# Shaping a minibinder against an OmpA-like domain

The surface covered by this binder combined a helix, neighbouring strands and a loop of an OmpA-like domain-containing protein from Pseudomonadota. It offered a mixture of hydrophobic, polar and charged side chains to a helical minibinder of 63 residues.

Target sequence: MRIRDLALLSCVALGIAACDTVPTTTDDSSMQAGQGLDSSGFPLGSQEDLAVSAGDRVFFGFDRYDLMPEGSETAARQAAWLQKYPNVTVTISGYCDPRGTEEYNLGLGMRRANTLKSALIDSGVDANRIATISYGKSILLVEGSTEDAFAQDRASVITLN

Starting binder: QSKFDEFNEAATEYFDKWPEMSDEEWAEFKKKMRKLIKEARKEGLTPQEERMFKNFRRVILDR

This is the structural model for those sequences.
């Protein structure tokens, strides 16, 4: 395994310069000793850790519930994260943008939540750790009628129980 | 298998079949789902699950 040897070469050149950039009075060594924090400073196994380490949601195209390539990559990271913290259980909530009927979108949201659940199961997460719910368009993640807001509403979101 | 899980499976089947359901099938589905919600509450629900049941009842069952 020589791939990390490339990191060693970079660390030697980088280490001298990086060590001089910002010495703080409270360096990370005082926080590293058994504190259970991730590299962003969030508690290991927390909702915030999930969000920064893997991503807490995936997005869908209009009127679709299949994972896009980026969503599949995020789901793989989420599954790896969940396997790292085997005591965690989650709920996946499905959401839609506000177009269409509430009844139609409740079903679409359920399909979106189940799509992500299936991807996590396919990556080795026990099904009994994952619940799914749908809010359809009854609860919007982002208010507004712009395409940017709609794109953010077309999502499946993981919340820790 | 929890009653919440049974609810989700039934709801998924409903959303797949809904345009084709007869009035009799619809009535039996609503009765089944009301029963599953009642039983799931006895097993304990998270606040998210309770909000979802309230929304499902409003959008689907009380129509």
């Amino acid at each position: 395994m020589r791939i990390r040897d490339l990191a060693l070469l970079s660390c030697v050149a980088l280490g001298i310069a990086a060590c001089d950039t910002v010495p703080t009075t409270t360096d990370d060594s005082s926080m590293q000793a058994g504190q259970g924090l991730d590299s962003s400073g969030f508690p290991l196994g927390s909702q915030e850790d999930l969000a920064v380490s893997a991503g807490d949601r995936v997005f869908f195209g209009f009127d679709r519930y299949d994972l896009m390539p980026e969503g599949s990559e995020t789901a793989a990271r989420q599954a790896a994260w969940l396997q790292k913290y085997p005591n965690v259980t989650v709920t996946i909530s499905g959401y839609c943008d506000p177009r269409g009927t509430e009844e139609y979108n409740l079903g679409l949201g359920m399909r979106r939540a189940n799509t992500l659940k299936s991807a996590l199961i396919d990556s080795g997460v026990d099904a009994n750790r994952i619940a799914t719910i749908s809010y359809g368009k009854s609860i919007l993640l982002v208010e507004g009628s712009t395409e940017d807001a709609f794109a953010q509403d077309r999502a499946s979101v993981i919340t820790l129980n | 298998q929890s009653k919440f899980d049974e609810f989700n499976e039934a709801a998924t089947e409903y959303f797949d079949k809904w345009p084709e359901m007869s009035d009799e099938e619809w009535a039996e589905f609503k009765k089944k789902m009301r029963k599953l919600i009642k039983e799931a509450r006895k097993e304990g629900l998270t606040p998210q699950e309770e909000r979802m049941f309230k929304n499902f009842r409003r959008v689907i069952l009380d129509r």

At the start, the binder's first helix touched target residues including Met110, Arg111, Asn114 and Ile133, while its third helix ran from the target's Thr91 and Tyr135 to Glu102 and Leu106. All structures and outcomes here were computed by a prediction model, and none was measured in an assay. Each mutant was compared with the parent sequence, meaning the best design so far, and its replacements were carried forward only where stated.

## 1. F4V and Q48F

The mutant carrying F4V and Q48F ranked lower than the parent sequence. In the binder's first helix, Phe4 had rested against target Ile133, whereas the shorter valine made no lasting contact. In the third helix, Phe48 kept the glutamine's backbone hydrogen bond with target Tyr135 and its contact with Thr159, but lost Thr91. Either loss could have contributed.

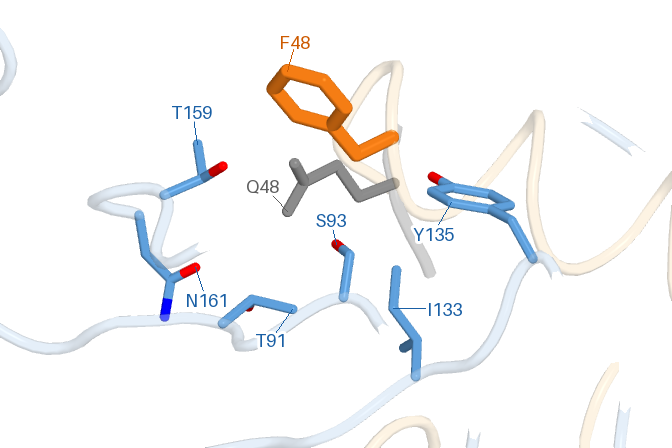
Q48F is shown with the old side chain in gray, the new one in orange and target residues, including Thr91, Tyr135 and Thr159, in blue. Each close-up shows one of several predicted models, with close polar atoms joined by dashes; the discussion ignores those that don't recur across predictions.

## 2. Y14F and F56L

With Y14F and F56L, predicted binding was greatly reduced. Binder Tyr14, in the first helix, had made no consistent target contact, and Phe56, in the third, had only grazed target Leu106. Yet the mutant could not be placed reliably on the target, which those sparse contacts did not explain.

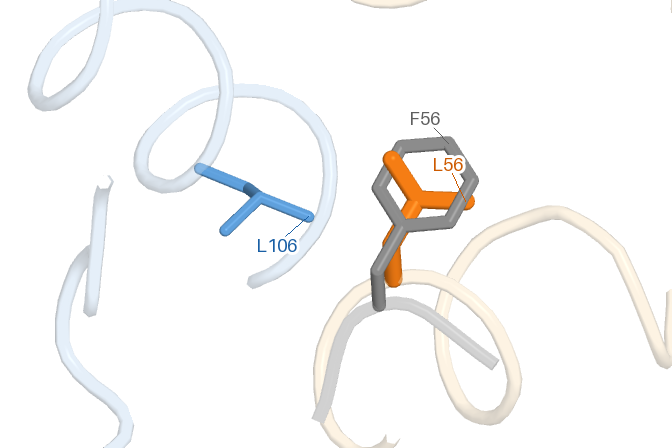
F56L is shown beside target Leu106.

## 3. Q48L and N55K

Combining Q48L with N55K was predicted to be severely damaging. Binder Gln48 had touched target Thr91 and Thr159, and binder Asn55 had hydrogen-bonded to Ser138 in the target's loop. With both amides replaced, no dependable binding arrangement emerged, and this pair alone could not show which change mattered.

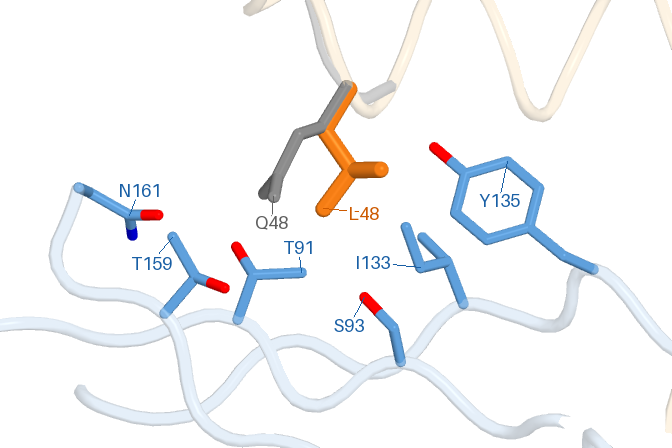
Q48L is laid onto the earlier design's pose, near target Thr91, Tyr135 and Thr159.

## 4. F56W and R58Y

Predicted affinity decreased sharply with F56W and R58Y. Arg58, in the binder's third helix, had formed a salt bridge with target Glu102 and a hydrogen bond with Ser138. Tyrosine removed that positive charge, while tryptophan added bulk near target Leu106. The binder's position became uncertain, possibly through either change.

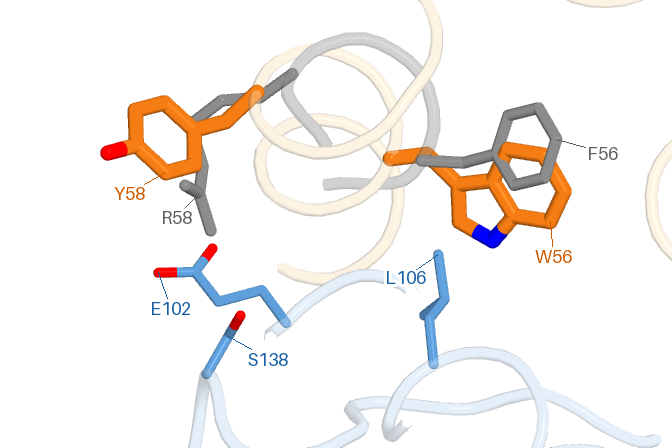
R58Y and F56W appear with target Glu102, Leu106 and Ser138.

## 5. F56M

On its own, F56M ranked far below the parent sequence. The model no longer settled on a binding position, although the phenylalanine had merely brushed target Leu106. Its rigid ring may have braced the binder's own helices in a way that flexible methionine could not, but the target contacts did not establish this.

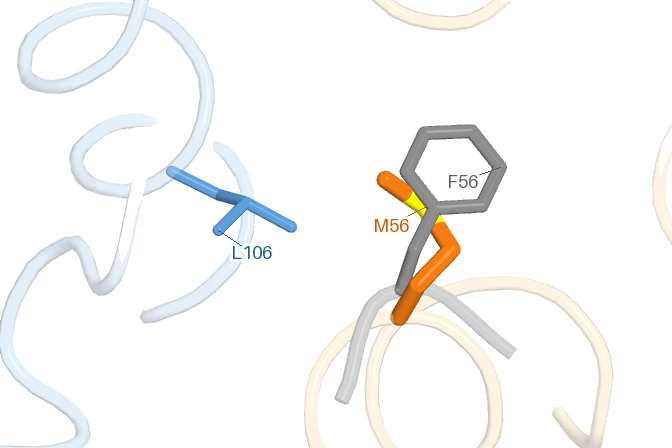
F56M is drawn next to target Leu106.

## 6. N55K

The single replacement N55K was far inferior by the score. A short, neutral hydrogen-bond partner for target Ser138 gave way to a long, charged side chain, and no convincing complex was predicted. Lysine probably fitted poorly against this loop. It could have accounted for the decline in mutant 3, leaving the effect of Q48L unknown.

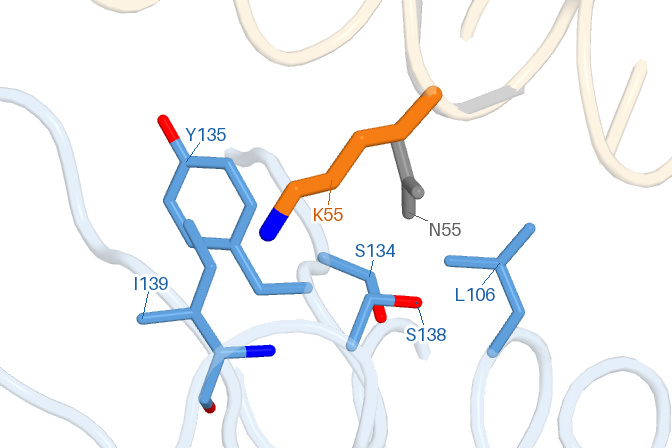
N55K is superimposed on the earlier design's pose, near target Tyr135, Ser138 and Ile139.

## 7. F15Y and R51A

Predicted binding was reduced by F15Y together with R51A. Phe15, in the binder's first helix, had lain against target Leu106, Gly107 and Met110, with a backbone hydrogen bond to Arg111. Tyrosine retained only Gly107 and Met110, perhaps because its hydroxyl suited this nonpolar patch poorly. In the third helix, Arg51 had both leaned on and hydrogen-bonded to target Tyr135, which alanine scarcely reached. Both positions lost contacts, so neither could be singled out.

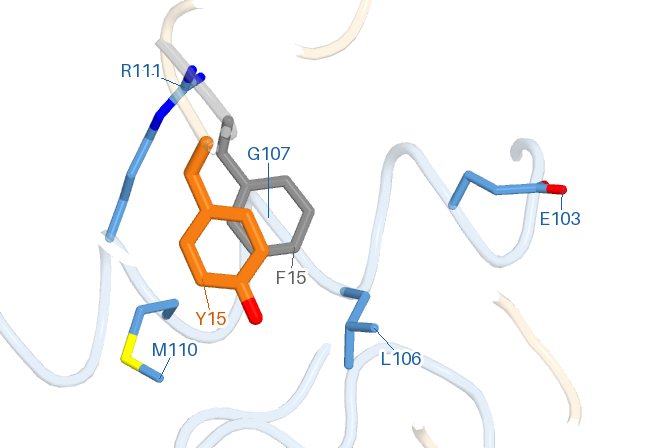
F15Y is shown with target Leu106, Gly107, Met110 and Arg111.

## 8. T12K

T12K decreased predicted affinity. Thr12, in the binder's first helix, had made a hydrogen bond to target Asn114. Lysine still touched that residue but did not form the bond, suggesting that the short threonine held its polar group at a more suitable distance.

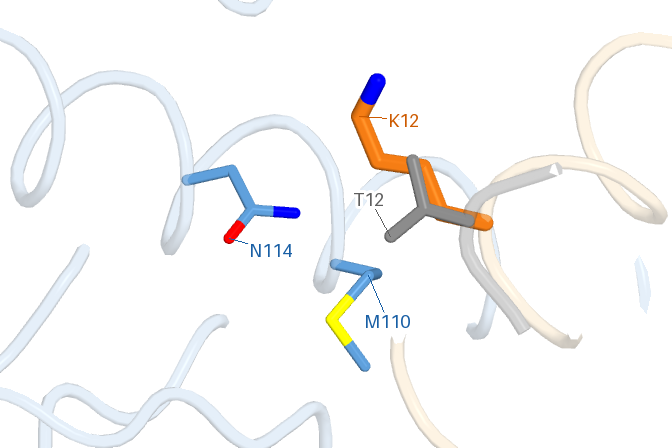
T12K appears beside target Met110 and Asn114.

## 9. R58Y

Tested alone, R58Y was predicted to be strongly damaging. Without the arginine that had linked the binder to target Glu102 and Ser138, the complex had no reliable geometry. Tyrosine can donate a hydrogen bond but offers glutamate no opposite charge, so the lost salt bridge was a likely cause. The decline in mutant 4 therefore need not have involved F56W.

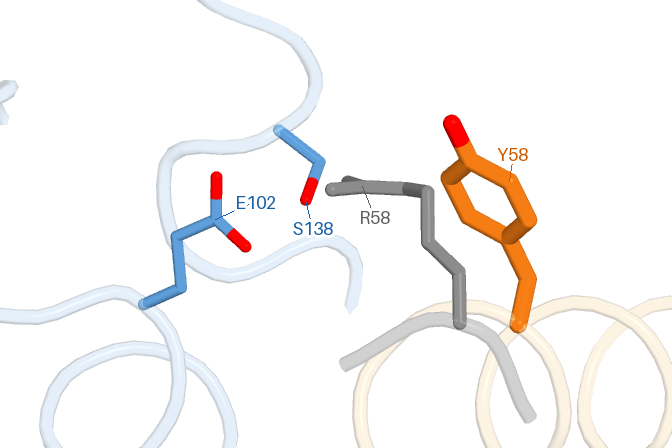
R58Y is drawn with target Glu102 and Ser138.

## 10. F4K and Q48E

The mutant with F4K and Q48E ranked much lower. It introduced charges where binder Phe4 had met target Ile133 and binder Gln48 had met Thr91 and Thr159, and its placement on the target was uncertain. Burying a charge without a partner is costly, which may have applied at either site.

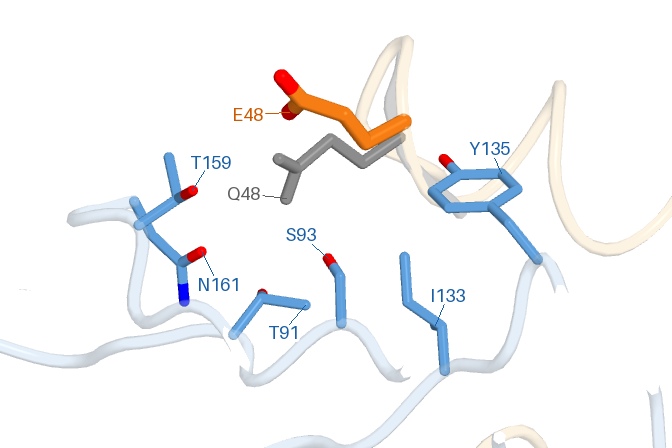
Q48E is overlaid on the earlier design's pose, with target Thr91, Ile133, Tyr135 and Thr159.

## 11. F4Y and R58Y

Pairing F4Y with R58Y gave a mutant that was inferior by the score. Binder Tyr4 preserved the contact with target Ile133, but Tyr58 found no steady partner. Elsewhere, binder Met52 gained a contact with target Ser134, and Gln48 lost its backbone hydrogen bond to target Tyr135. The decline was smaller than with R58Y alone, so Tyr4 may have compensated in part, though the contacts did not make clear how.

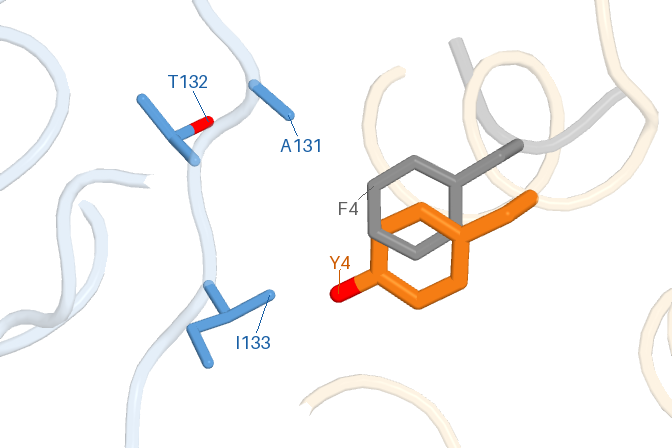
F4Y is shown alongside target Ala131, Thr132 and Ile133.

## 12. M52W

With M52W, predicted affinity increased greatly. Met52, in the binder's third helix, had contacted only target Ile133. Tryptophan reached Leu106 and Met110 on the target's helix as well as Ile133 and Ser134 on its strand. The broad indole ring probably filled the largely hydrophobic space between them, outweighing the loss of the backbone hydrogen bond between binder Gln48 and target Tyr135. This mutant became the parent sequence.

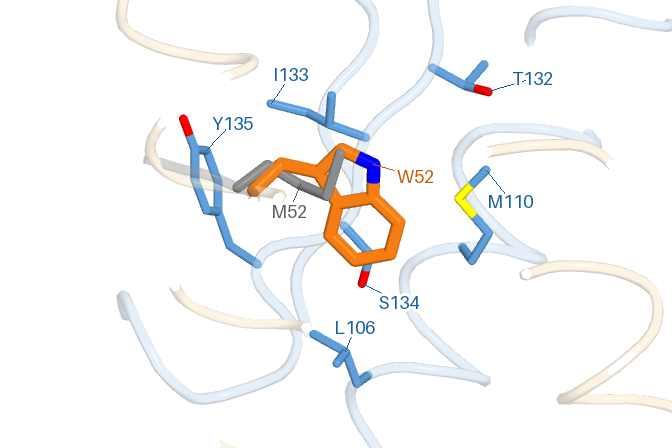
M52W appears among target Leu106, Met110, Ile133 and Ser134.

## 13. Q48M and I60V

Adding Q48M and I60V was predicted to be advantageous. Binder Gln48 had been touching target Ile133 and Thr159. Methionine kept both and recovered Thr91 and the backbone hydrogen bond to Tyr135, perhaps because its flexible, nonpolar chain suited the strand surface. Further along the third helix, Val60 only skimmed target Glu103 and Leu106, where isoleucine had sat more closely. Binder Phe4 also gained target Ala131, and binder Trp18 gained target Tyr104. The two replacements could not be credited separately, and both entered the parent sequence.

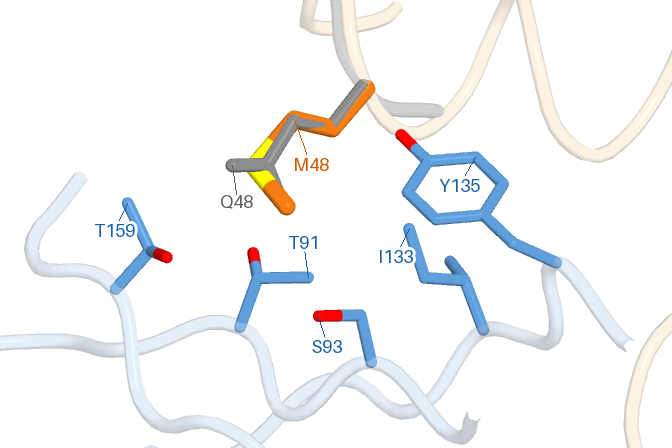
Q48M is drawn with target Thr91, Ile133, Tyr135 and Thr159.

## 14. E49M

E49M left predicted binding essentially unchanged. At this third-helix position, glutamate and methionine alike made only marginal contact with target Ala131 and Ile133, so the site was probably too peripheral to reward a hydrophobic residue. Binder Met48 lost its backbone hydrogen bond to target Tyr135 without evident cost. The parent sequence kept Glu49.

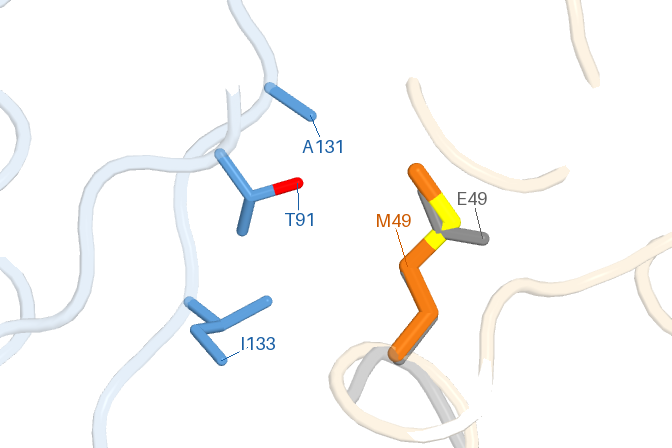
E49M is shown near target Thr91, Ala131 and Ile133.

## 15. F15D and R58Q

Together, F15D and R58Q ranked far lower than the parent sequence. Aspartate put a negative charge where the binder's ring had covered target Leu106 and Gly107, and neutral glutamine could not keep the salt bridge to target Glu102. Either change might explain why no trustworthy complex was modelled.

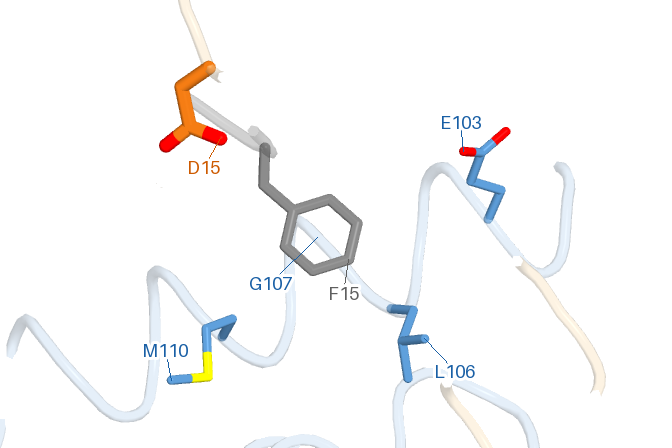
F15D is laid onto the earlier design's pose, with target Glu103, Leu106, Gly107 and Met110.

## 16. R51A

By itself, R51A was predicted to be tolerated, ranking about level with the parent sequence. Binder Arg51 had still rested on target Tyr135, though no longer with a hydrogen bond, and alanine hardly touched it. Binder Phe4 also lost target Ile133, and Met48 lost its backbone bond to Tyr135. This hinted that F15Y was the costlier replacement in mutant 7, although the parent sequence had since changed. Arg51 was retained.

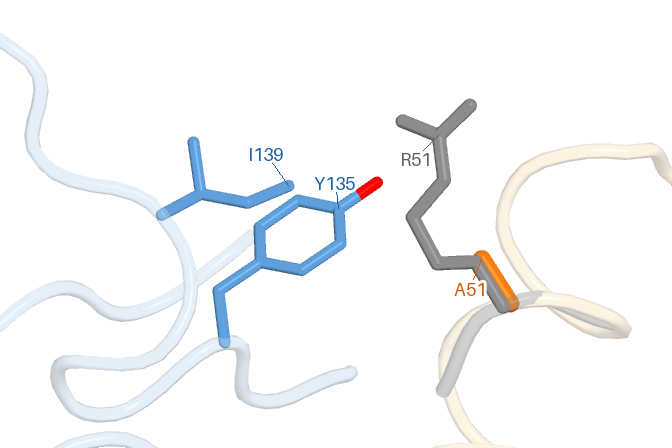
R51A appears beside target Tyr135 and Ile139.

## What this target wants from a binder

The best design carried Q48M, M52W and I60V. It ranked far above the start, and its interface was predicted with confidence.

Final binder: QSKFDEFNEAATEYFDKWPEMSDEEWAEFKKKMRKLIKEARKEGLTPMEERWFKNFRRVVLDR

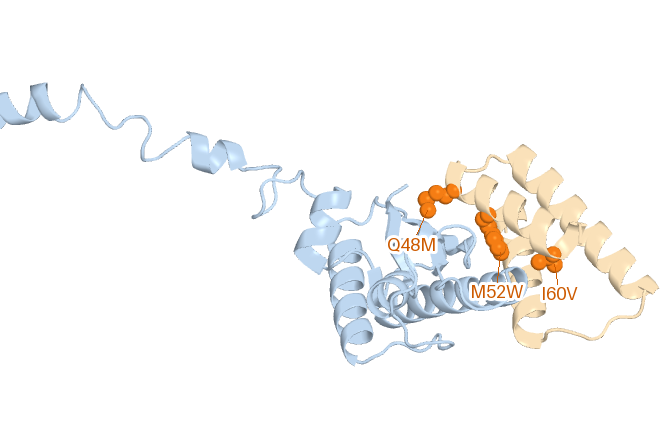
The whole final complex is shown with the target in pale blue, the binder in pale orange and the side chains changed by Q48M, M52W and I60V as orange spheres.

The predictions most clearly favored tryptophan at binder position 52, spanning the target's Leu106, Met110, Ile133 and Ser134. Around it, they favored phenylalanine at 15 over the target helix, an aromatic ring at 4 near Ile133, and methionine at 48 on the strands, accompanied by valine at 60. The evidence for those surrounding positions came only from paired replacements.

Among polar residues, the predictions favored arginine at 58 for target Glu102 and Ser138, and threonine at 12 for target Asn114. Binder Asp16 and Arg63 also formed modelled salt bridges with target Arg111 and Glu103, respectively, but were never varied. Positions 49 and 51 each tolerated the one substitute tried.

The predictions argued against removing the charge at 58, placing lysine at 12 or 55 and, less directly, adding charges at 4, 15 or 48. They also favored keeping Phe56, whose replacement was costly even though its starting contact with the target had looked slight.